# Side-chain substitutions in a minibinder against Corallococcus cytochrome c

The binder covered a patch of helices and loops on cytochrome c from Corallococcus. This surface was rich in lysine and arginine, with small polar side chains, a methionine and a tyrosine lying among them.

Target sequence: MTSRWCLLSTLLLLCAPALAHAEDAAALWDKSCKNCHGPDGRAQTRMGQKESIPDMSRASWQKRESDAELRKVIANGSSHNPKMKAYKDRLTPEQMDALVGYIRTFKAKAKE

Starting minibinder, 71 residues: SAEQEEMEDKARQHVRELDSMLEAGDPFQIAAFDDEDEKEYEKEAKNVQDPELKKQIYDVIERFKAAKAAA

This is the structural model for those sequences.
Amino acid sequence: MTSRWCLLSTLLLLCAPALAHAEDAAALWDKSCKNCHGPDGRAQTRMGQKESIPDMSRASWQKRESDAELRKVIANGSSHNPKMKAYKDRLTPEQMDALVGYIRTFKAKAKE
Amino acid sequence: SAEQEEMEDKARQHVRELDSMLEAGDPFQIAAFDDEDEKEYEKEAKNVQDPELKKQIYDVIERFKAAKAAA
């Protein structure tokens, strides 16, 4: 029979990874992305408007842009706009995947 | 006017955005700020009537130029 302290240890291990990923994505967005793409992905920043950065909260944009395409732009930058730099040497694959998921949350916020 | 107040509210947001870029210390964001961006922020400052906000815009531009020179 498993002891009660063994079960508590198992539960602690299961919780930690999920919290780390969620906090990492928001912090990465704040540091590296929000100043151009906006805190809400609407690109209502000066750089976003000057560079014609698309509004990520629009349902049509979310449907049109695949996860693979978003991941590729984060990793390699934009061939259309050199101010969107390549992050493959500064972020892990897991961090870039977390940013793609974070971008998907902007659609739900726009419904408000 | 309401148009002037909206423009000045956007200018306050732009100052906060530049401050955030400076606080992040991200060389990608510093390097993305070019001479044309500087001129556009200066044009915004010229159109602002609030003297404190005008000063804030010019101050943050100078801090960004110093950050680019230090990089």

All structures and binding outcomes described here came from computation, and none was measured.

In the starting model, binder helix 1 ran past target K31, N35 and Q44 to R46. Helix 2 reached target K85, Y87 and R90, while helix 3 faced target R46, K50 and K83. Each mutant was made from the best design so far and compared with it. Residues belong to the binder unless marked as the target's.

## A32→D/Y41→W

The mutant A32→D/Y41→W ranked far lower than the start. The backbone of A32 had hydrogen-bonded to target K83, and Y41 had rested against target R46. The mutant could not be placed reliably on the target, and neither enlarged side chain could be blamed individually.

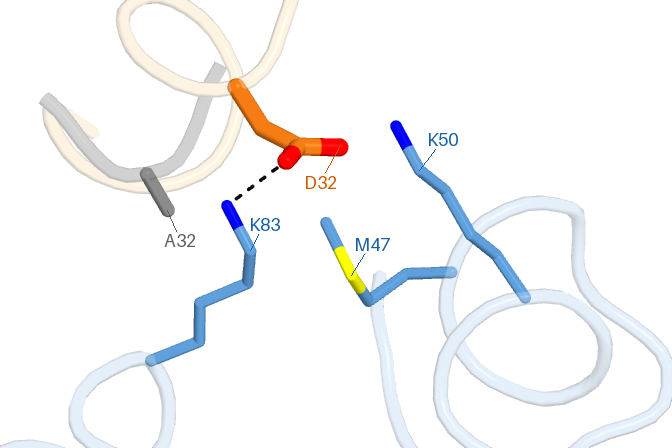
A32→D is shown with the old side chain in gray, the new one in orange, and target M47, K50 and K83 in blue. Only one of the repeated predictions is pictured each time, with dashes for its possible hydrogen bonds; the description keeps to bonds found in a majority of the models.

## A11→L

A11→L was predicted to be strongly beneficial and was carried forward. The alanine, in helix 1, had made no consistent contact, and the leucine only grazed target R46. Elsewhere, H14 gained a hydrogen bond to target R46 and E40 a salt bridge to target K50, while Q13 lost its bond to the backbone of target Q44 and D34 its bridge to target K50. The larger hydrophobic side chain may have acted indirectly, by adjusting how the binder's helices sat together.

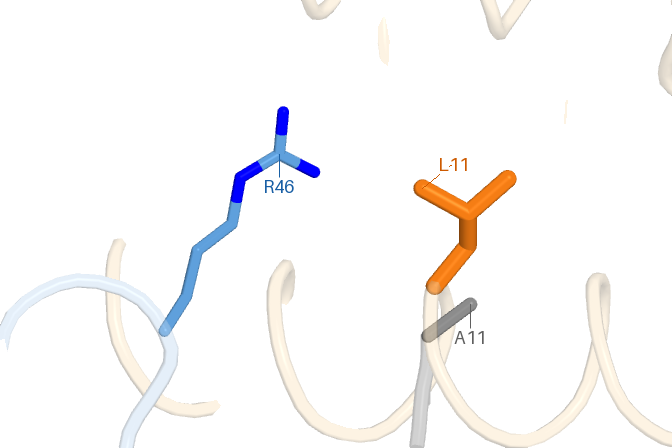
A11→L is shown beside target R46.

## D26→L/Y41→N

Together, D26→L/Y41→N were predicted to destabilize the complex severely. Loop residue D26 had lightly touched target S32 and Y87, and the Y41 ring had lain against target R46. No dependable binding arrangement emerged, so the cost of losing the carboxylate could not be separated from that of losing the ring.

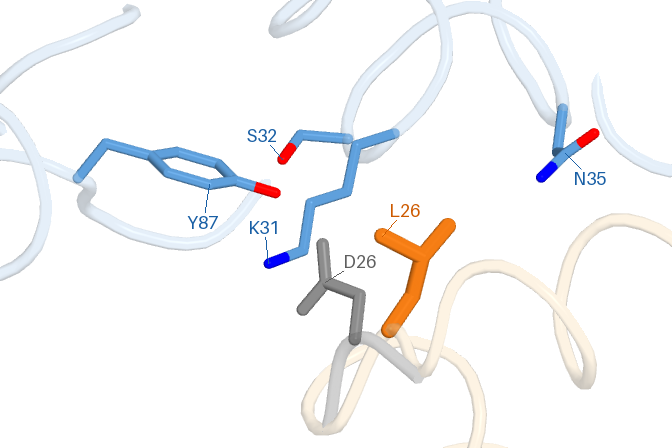
D26→L is overlaid on the earlier design's pose, near target K31, S32, N35 and Y87.

## Y41→E

With Y41→E alone, the design was predicted to bind far worse. In helix 3, the tyrosine's packing against target R46 gave way to a salt bridge. D26 and Q29 gained contacts with target S32, but D37 came close to the like charge of target E51. An aromatic ring offers arginine a broad face, which an exposed ion pair apparently could not replace.

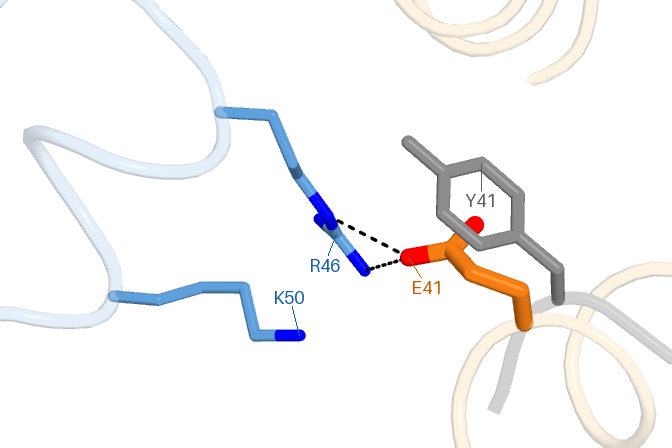
Y41→E appears with target R46 and K50.

## Y41→D

Y41→D also ranked far lower. Aspartate formed a salt bridge with target R46, and D37 again approached target E51. Although D26 and Q29 gained contacts, S20 lost its hydrogen bond to target N35 and E40 its bridge to target R46. Both acids thus suggested that position 41 needed packing more than complementary charge.

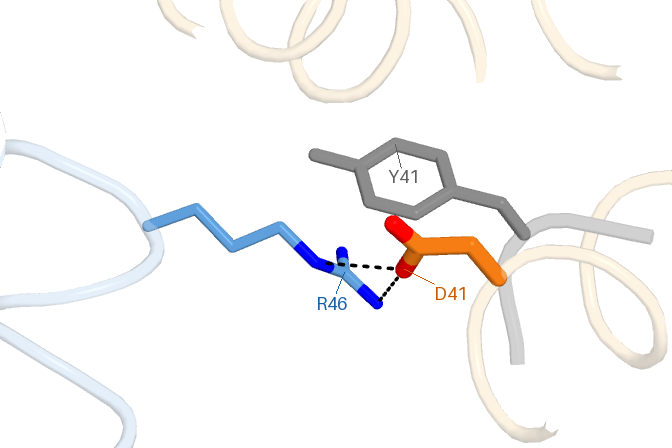
Y41→D is drawn next to target R46.

## A24→G

The substitution A24→G was predicted to be neutral and was not retained. Alanine, at the end of helix 1, had leaned on target K31, which glycine scarcely reached. D26 meanwhile settled against target S32. The methyl group's contribution was probably small or easily offset.

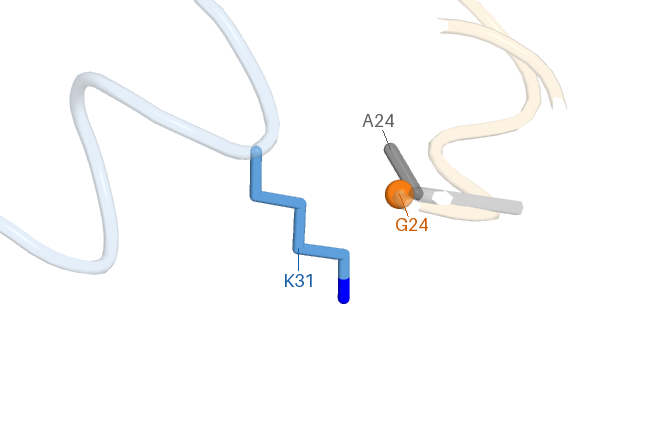
A24→G is shown with target K31.

## P27→E

P27→E was predicted to be tolerated, without displacing the best design so far. The proline in helix 2 had pressed against target R90, whereas glutamate made only glancing contact. Placing an acid near this arginine did not produce a salt bridge.

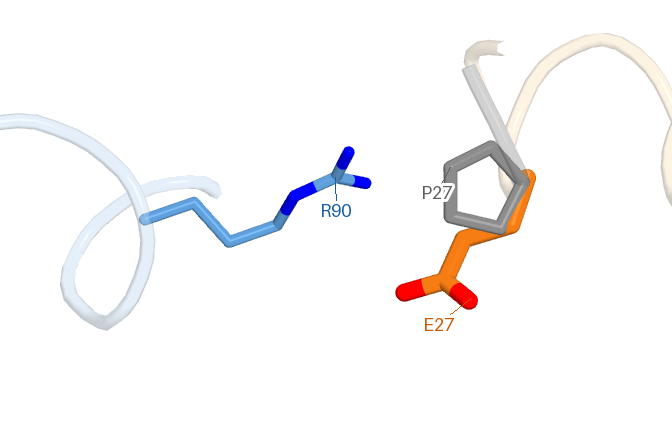
P27→E appears beside target R90.

## E17→M/D26→P

A large deleterious effect was predicted for E17→M/D26→P. E17 in helix 1 had lain against target T45 and hydrogen-bonded to the backbone of target R46, while D26 had brushed target S32 and Y87. The mutant's position on the target was uncertain. Methionine lacks the glutamate's oxygens and proline restricts a loop's backbone, so either could have been responsible.

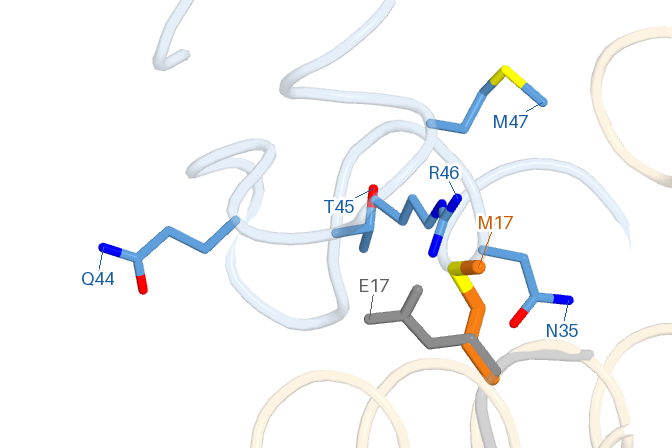
E17→M is superimposed on the earlier design's pose, among target N35, Q44, T45, R46 and M47.

## D26→F/E40→V

The pair D26→F/E40→V was predicted to be highly damaging. It removed the salt bridges from E40 in helix 3 to target R46 and K50, and put a bulky ring in the loop near target S32 and Y87. No trustworthy complex was obtained, leaving both lost attraction and crowding as possible causes.

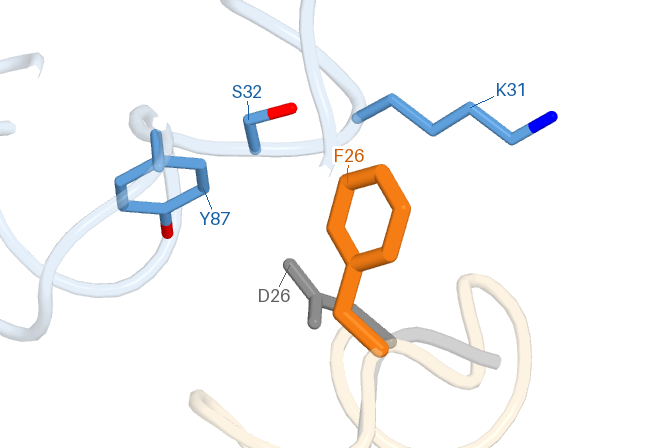
D26→F is shown with target K31, S32 and Y87.

## S20→D/N47→L

S20→D/N47→L was predicted to bind better and became the best design so far. In helix 1, the serine's hydrogen bond to target N35 was exchanged for a salt bridge from aspartate to target K34. D26 also came to rest on target K31 and S32, and Q29 bonded to the backbone of target S32.

Position 47 in helix 3 had no persistent target contact before or after. The new ion pair was the more visible explanation, but leucine favors helices more than asparagine does and might also have contributed.

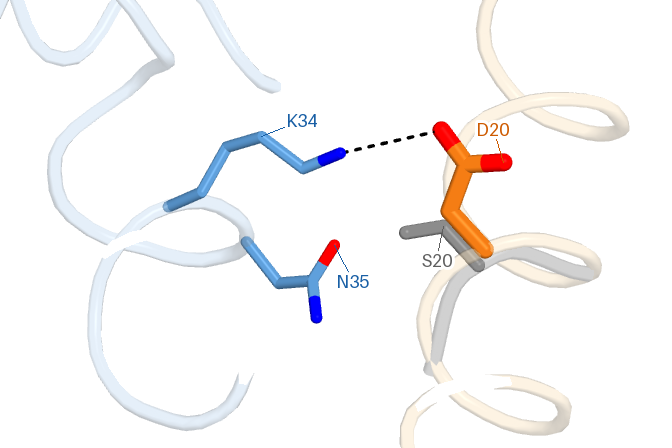
S20→D is drawn with target K34 and N35.

## D20→E/E36→N

The ranking was essentially unchanged by D20→E/E36→N, and neither substitution was kept. Glutamate preserved the salt bridge to target K34, presumably because the flexible lysine could accommodate either length of acid. Position 36 in helix 3 only skimmed target K50 in both forms.

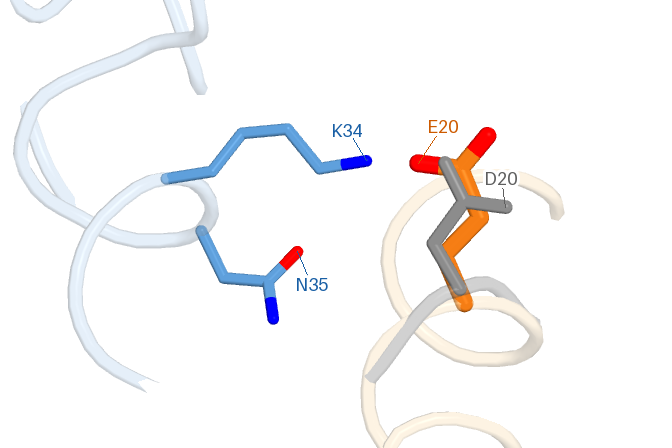
D20→E appears alongside target K34 and N35.

## F33→K

F33→K was predicted to destabilize the complex greatly. This loop phenylalanine had made only marginal contact with target M47, too little to explain why the mutant had no well-defined placement. The ring may have supported the binder's own fold, or the lysine may have been repelled by the basic surface.

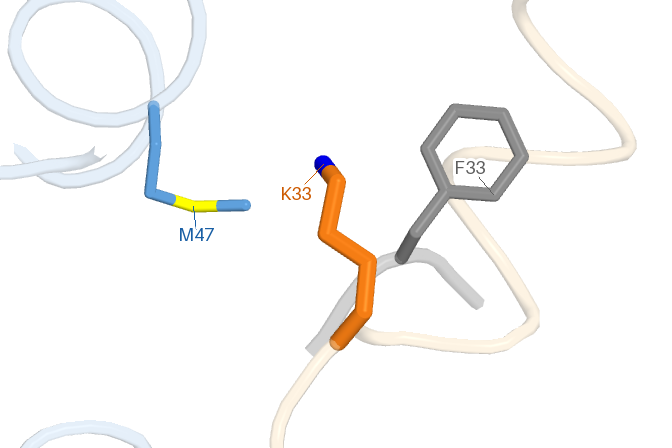
F33→K is shown near target M47.

## D20→N/D37→E

The mutant D20→N/D37→E ranked lower. Asparagine gave up the salt bridge to target K34, keeping only faint contact with it and with target N35. In helix 3, D37 had bridged target K50 and K83, whereas E37 bridged target R46 and K50 and lay against target M47 and K50.

A32 also lost its backbone bond to target K83, and D26 its packing against target K31 and S32. Two conservative substitutions had thus rearranged much of the interface, although their separate effects were unresolved.

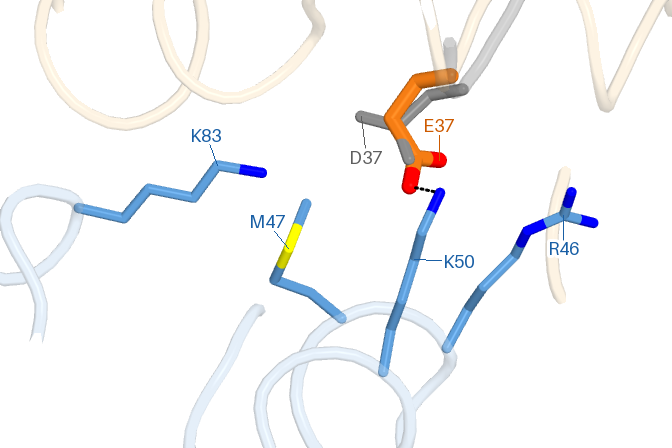
D37→E is drawn among target R46, M47, K50 and K83.

## F28→H/Q29→Y

A neutral outcome was predicted for F28→H/Q29→Y, which was not carried forward. In helix 2, F28 had nestled against target K85, Y87 and R90. Histidine kept the first two contacts and hydrogen-bonded to target Y87. Q29 had engaged target S32, whereas tyrosine bonded to the backbone of target K31, S32, C33 and N35 and also reached target C36. D26 lost its packing against target K31. The richer network brought no net advantage, perhaps because burying polar groups costs them their bonds to water.

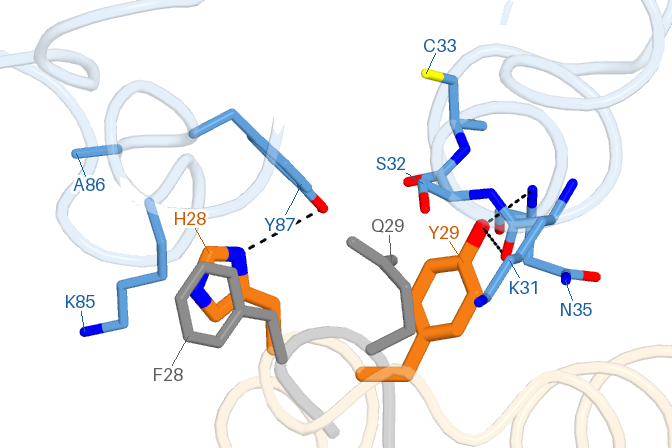
F28→H/Q29→Y is shown with target K31, S32, C33, N35, K85, A86 and Y87.

## D26→Y

On its own, D26→Y was predicted to be severely deleterious. In the best design so far, the aspartate fitted against target K31 and S32 and hydrogen-bonded to target S32 and Y87. With tyrosine, no reliable complex was found. This suggested a need for a small, charged hydrogen-bond acceptor, consistent with the double mutants carrying leucine, proline or phenylalanine here.

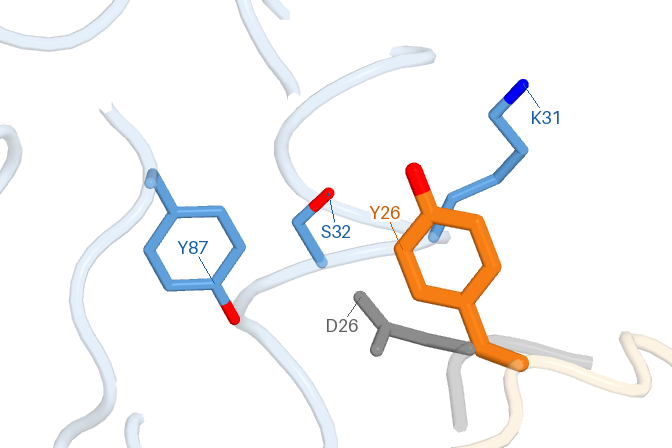
D26→Y appears with target K31, S32 and Y87.

## E23→A

E23→A ranked about level with the best design so far and was set aside. Neither side chain at this helix 1 position engaged the target consistently, which probably explained why the charge was dispensable.

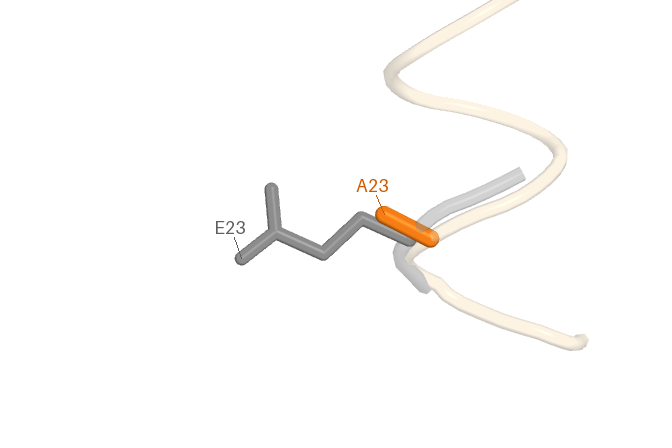
E23→A is shown with no target residue close enough to draw.

## E38→Q/F64→I

E38→Q/F64→I was predicted to be advantageous, and both substitutions were kept. Neither position 38 in helix 3 nor position 64 in helix 4 made lasting contact with the target, before or after, and E40 lost its salt bridge to target R46. The contacts did not explain the gain, which may have arisen within the binder's fold.

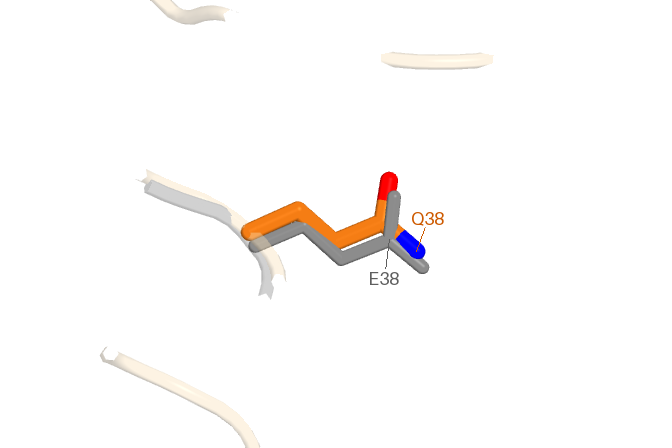
E38→Q is shown without target residues, none being near enough to include.

## F28→N/Q29→M

The combination F28→N/Q29→M was predicted to bind about as well and was not adopted. Asparagine retained the phenylalanine's contacts with target K85, Y87 and R90, adding hydrogen bonds to target R90 and the backbone of target A86. Methionine lost the glutamine's bond to the backbone of target S32 but lay against target S32 and C36. Elsewhere, D20 lost its bridge to target K34 and D37 approached target E51, so gains and losses may have cancelled.

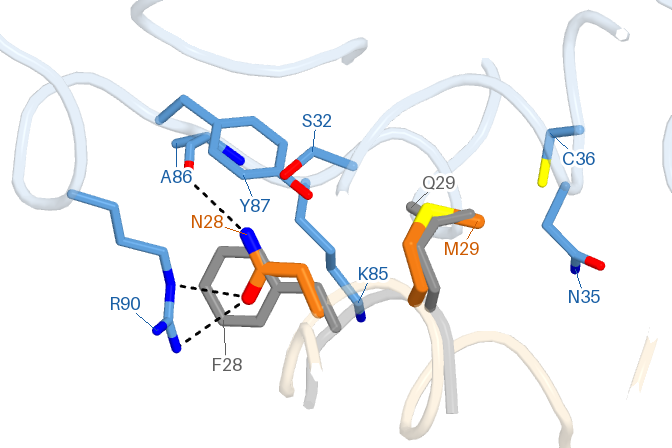
F28→N/Q29→M is drawn with target S32, N35, C36, K85, A86, Y87 and R90.

## The final design and the target's preferences

The best design overall carried A11→L/S20→D/E38→Q/N47→L/F64→I. It ranked far higher than the start, and its interface was predicted with confidence.

Final sequence: SAEQEEMEDKLRQHVRELDDMLEAGDPFQIAAFDDEDQKEYEKEAKLVQDPELKKQIYDVIERIKAAKAAA

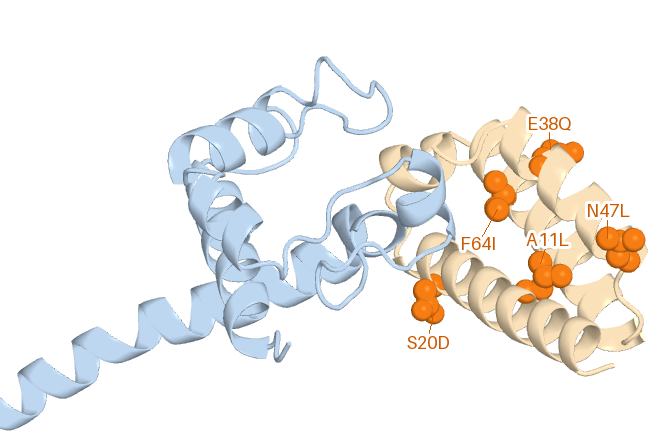
The whole final complex is shown with the target in pale blue, the binder in pale orange, and side chains that differ from the start as orange spheres.

The predictions favored acids placed to meet particular basic residues. D20 paired with target K34, D34 with target K83, D37 with target K50 and K83, E40 with target K50, and E44 with target R46. Glutamate also served at position 20. Target R46 was further held by hydrogen bonds from H14 and, at its backbone, from E17, and by the ring of Y41. M21 and A24 covered target N35 and K31, and the A32 backbone bonded to target K83.

The clearest predicted preferences were for leucine over alanine at position 11, aspartate at 26, phenylalanine over lysine at 33, and tyrosine at 41. Positions 23, 24 and 27 were permissive, and 28 and 29 accepted quite different pairs that maintained contact. D20 with L47, and Q38 with I64, were favored as pairs.

The predictions argued against bulky or hydrophobic residues at position 26, a positive charge at 33, and trading the ring at 41 for an acid. Even on this basic surface, a new salt bridge was not expected to help when it came at the cost of that aromatic contact.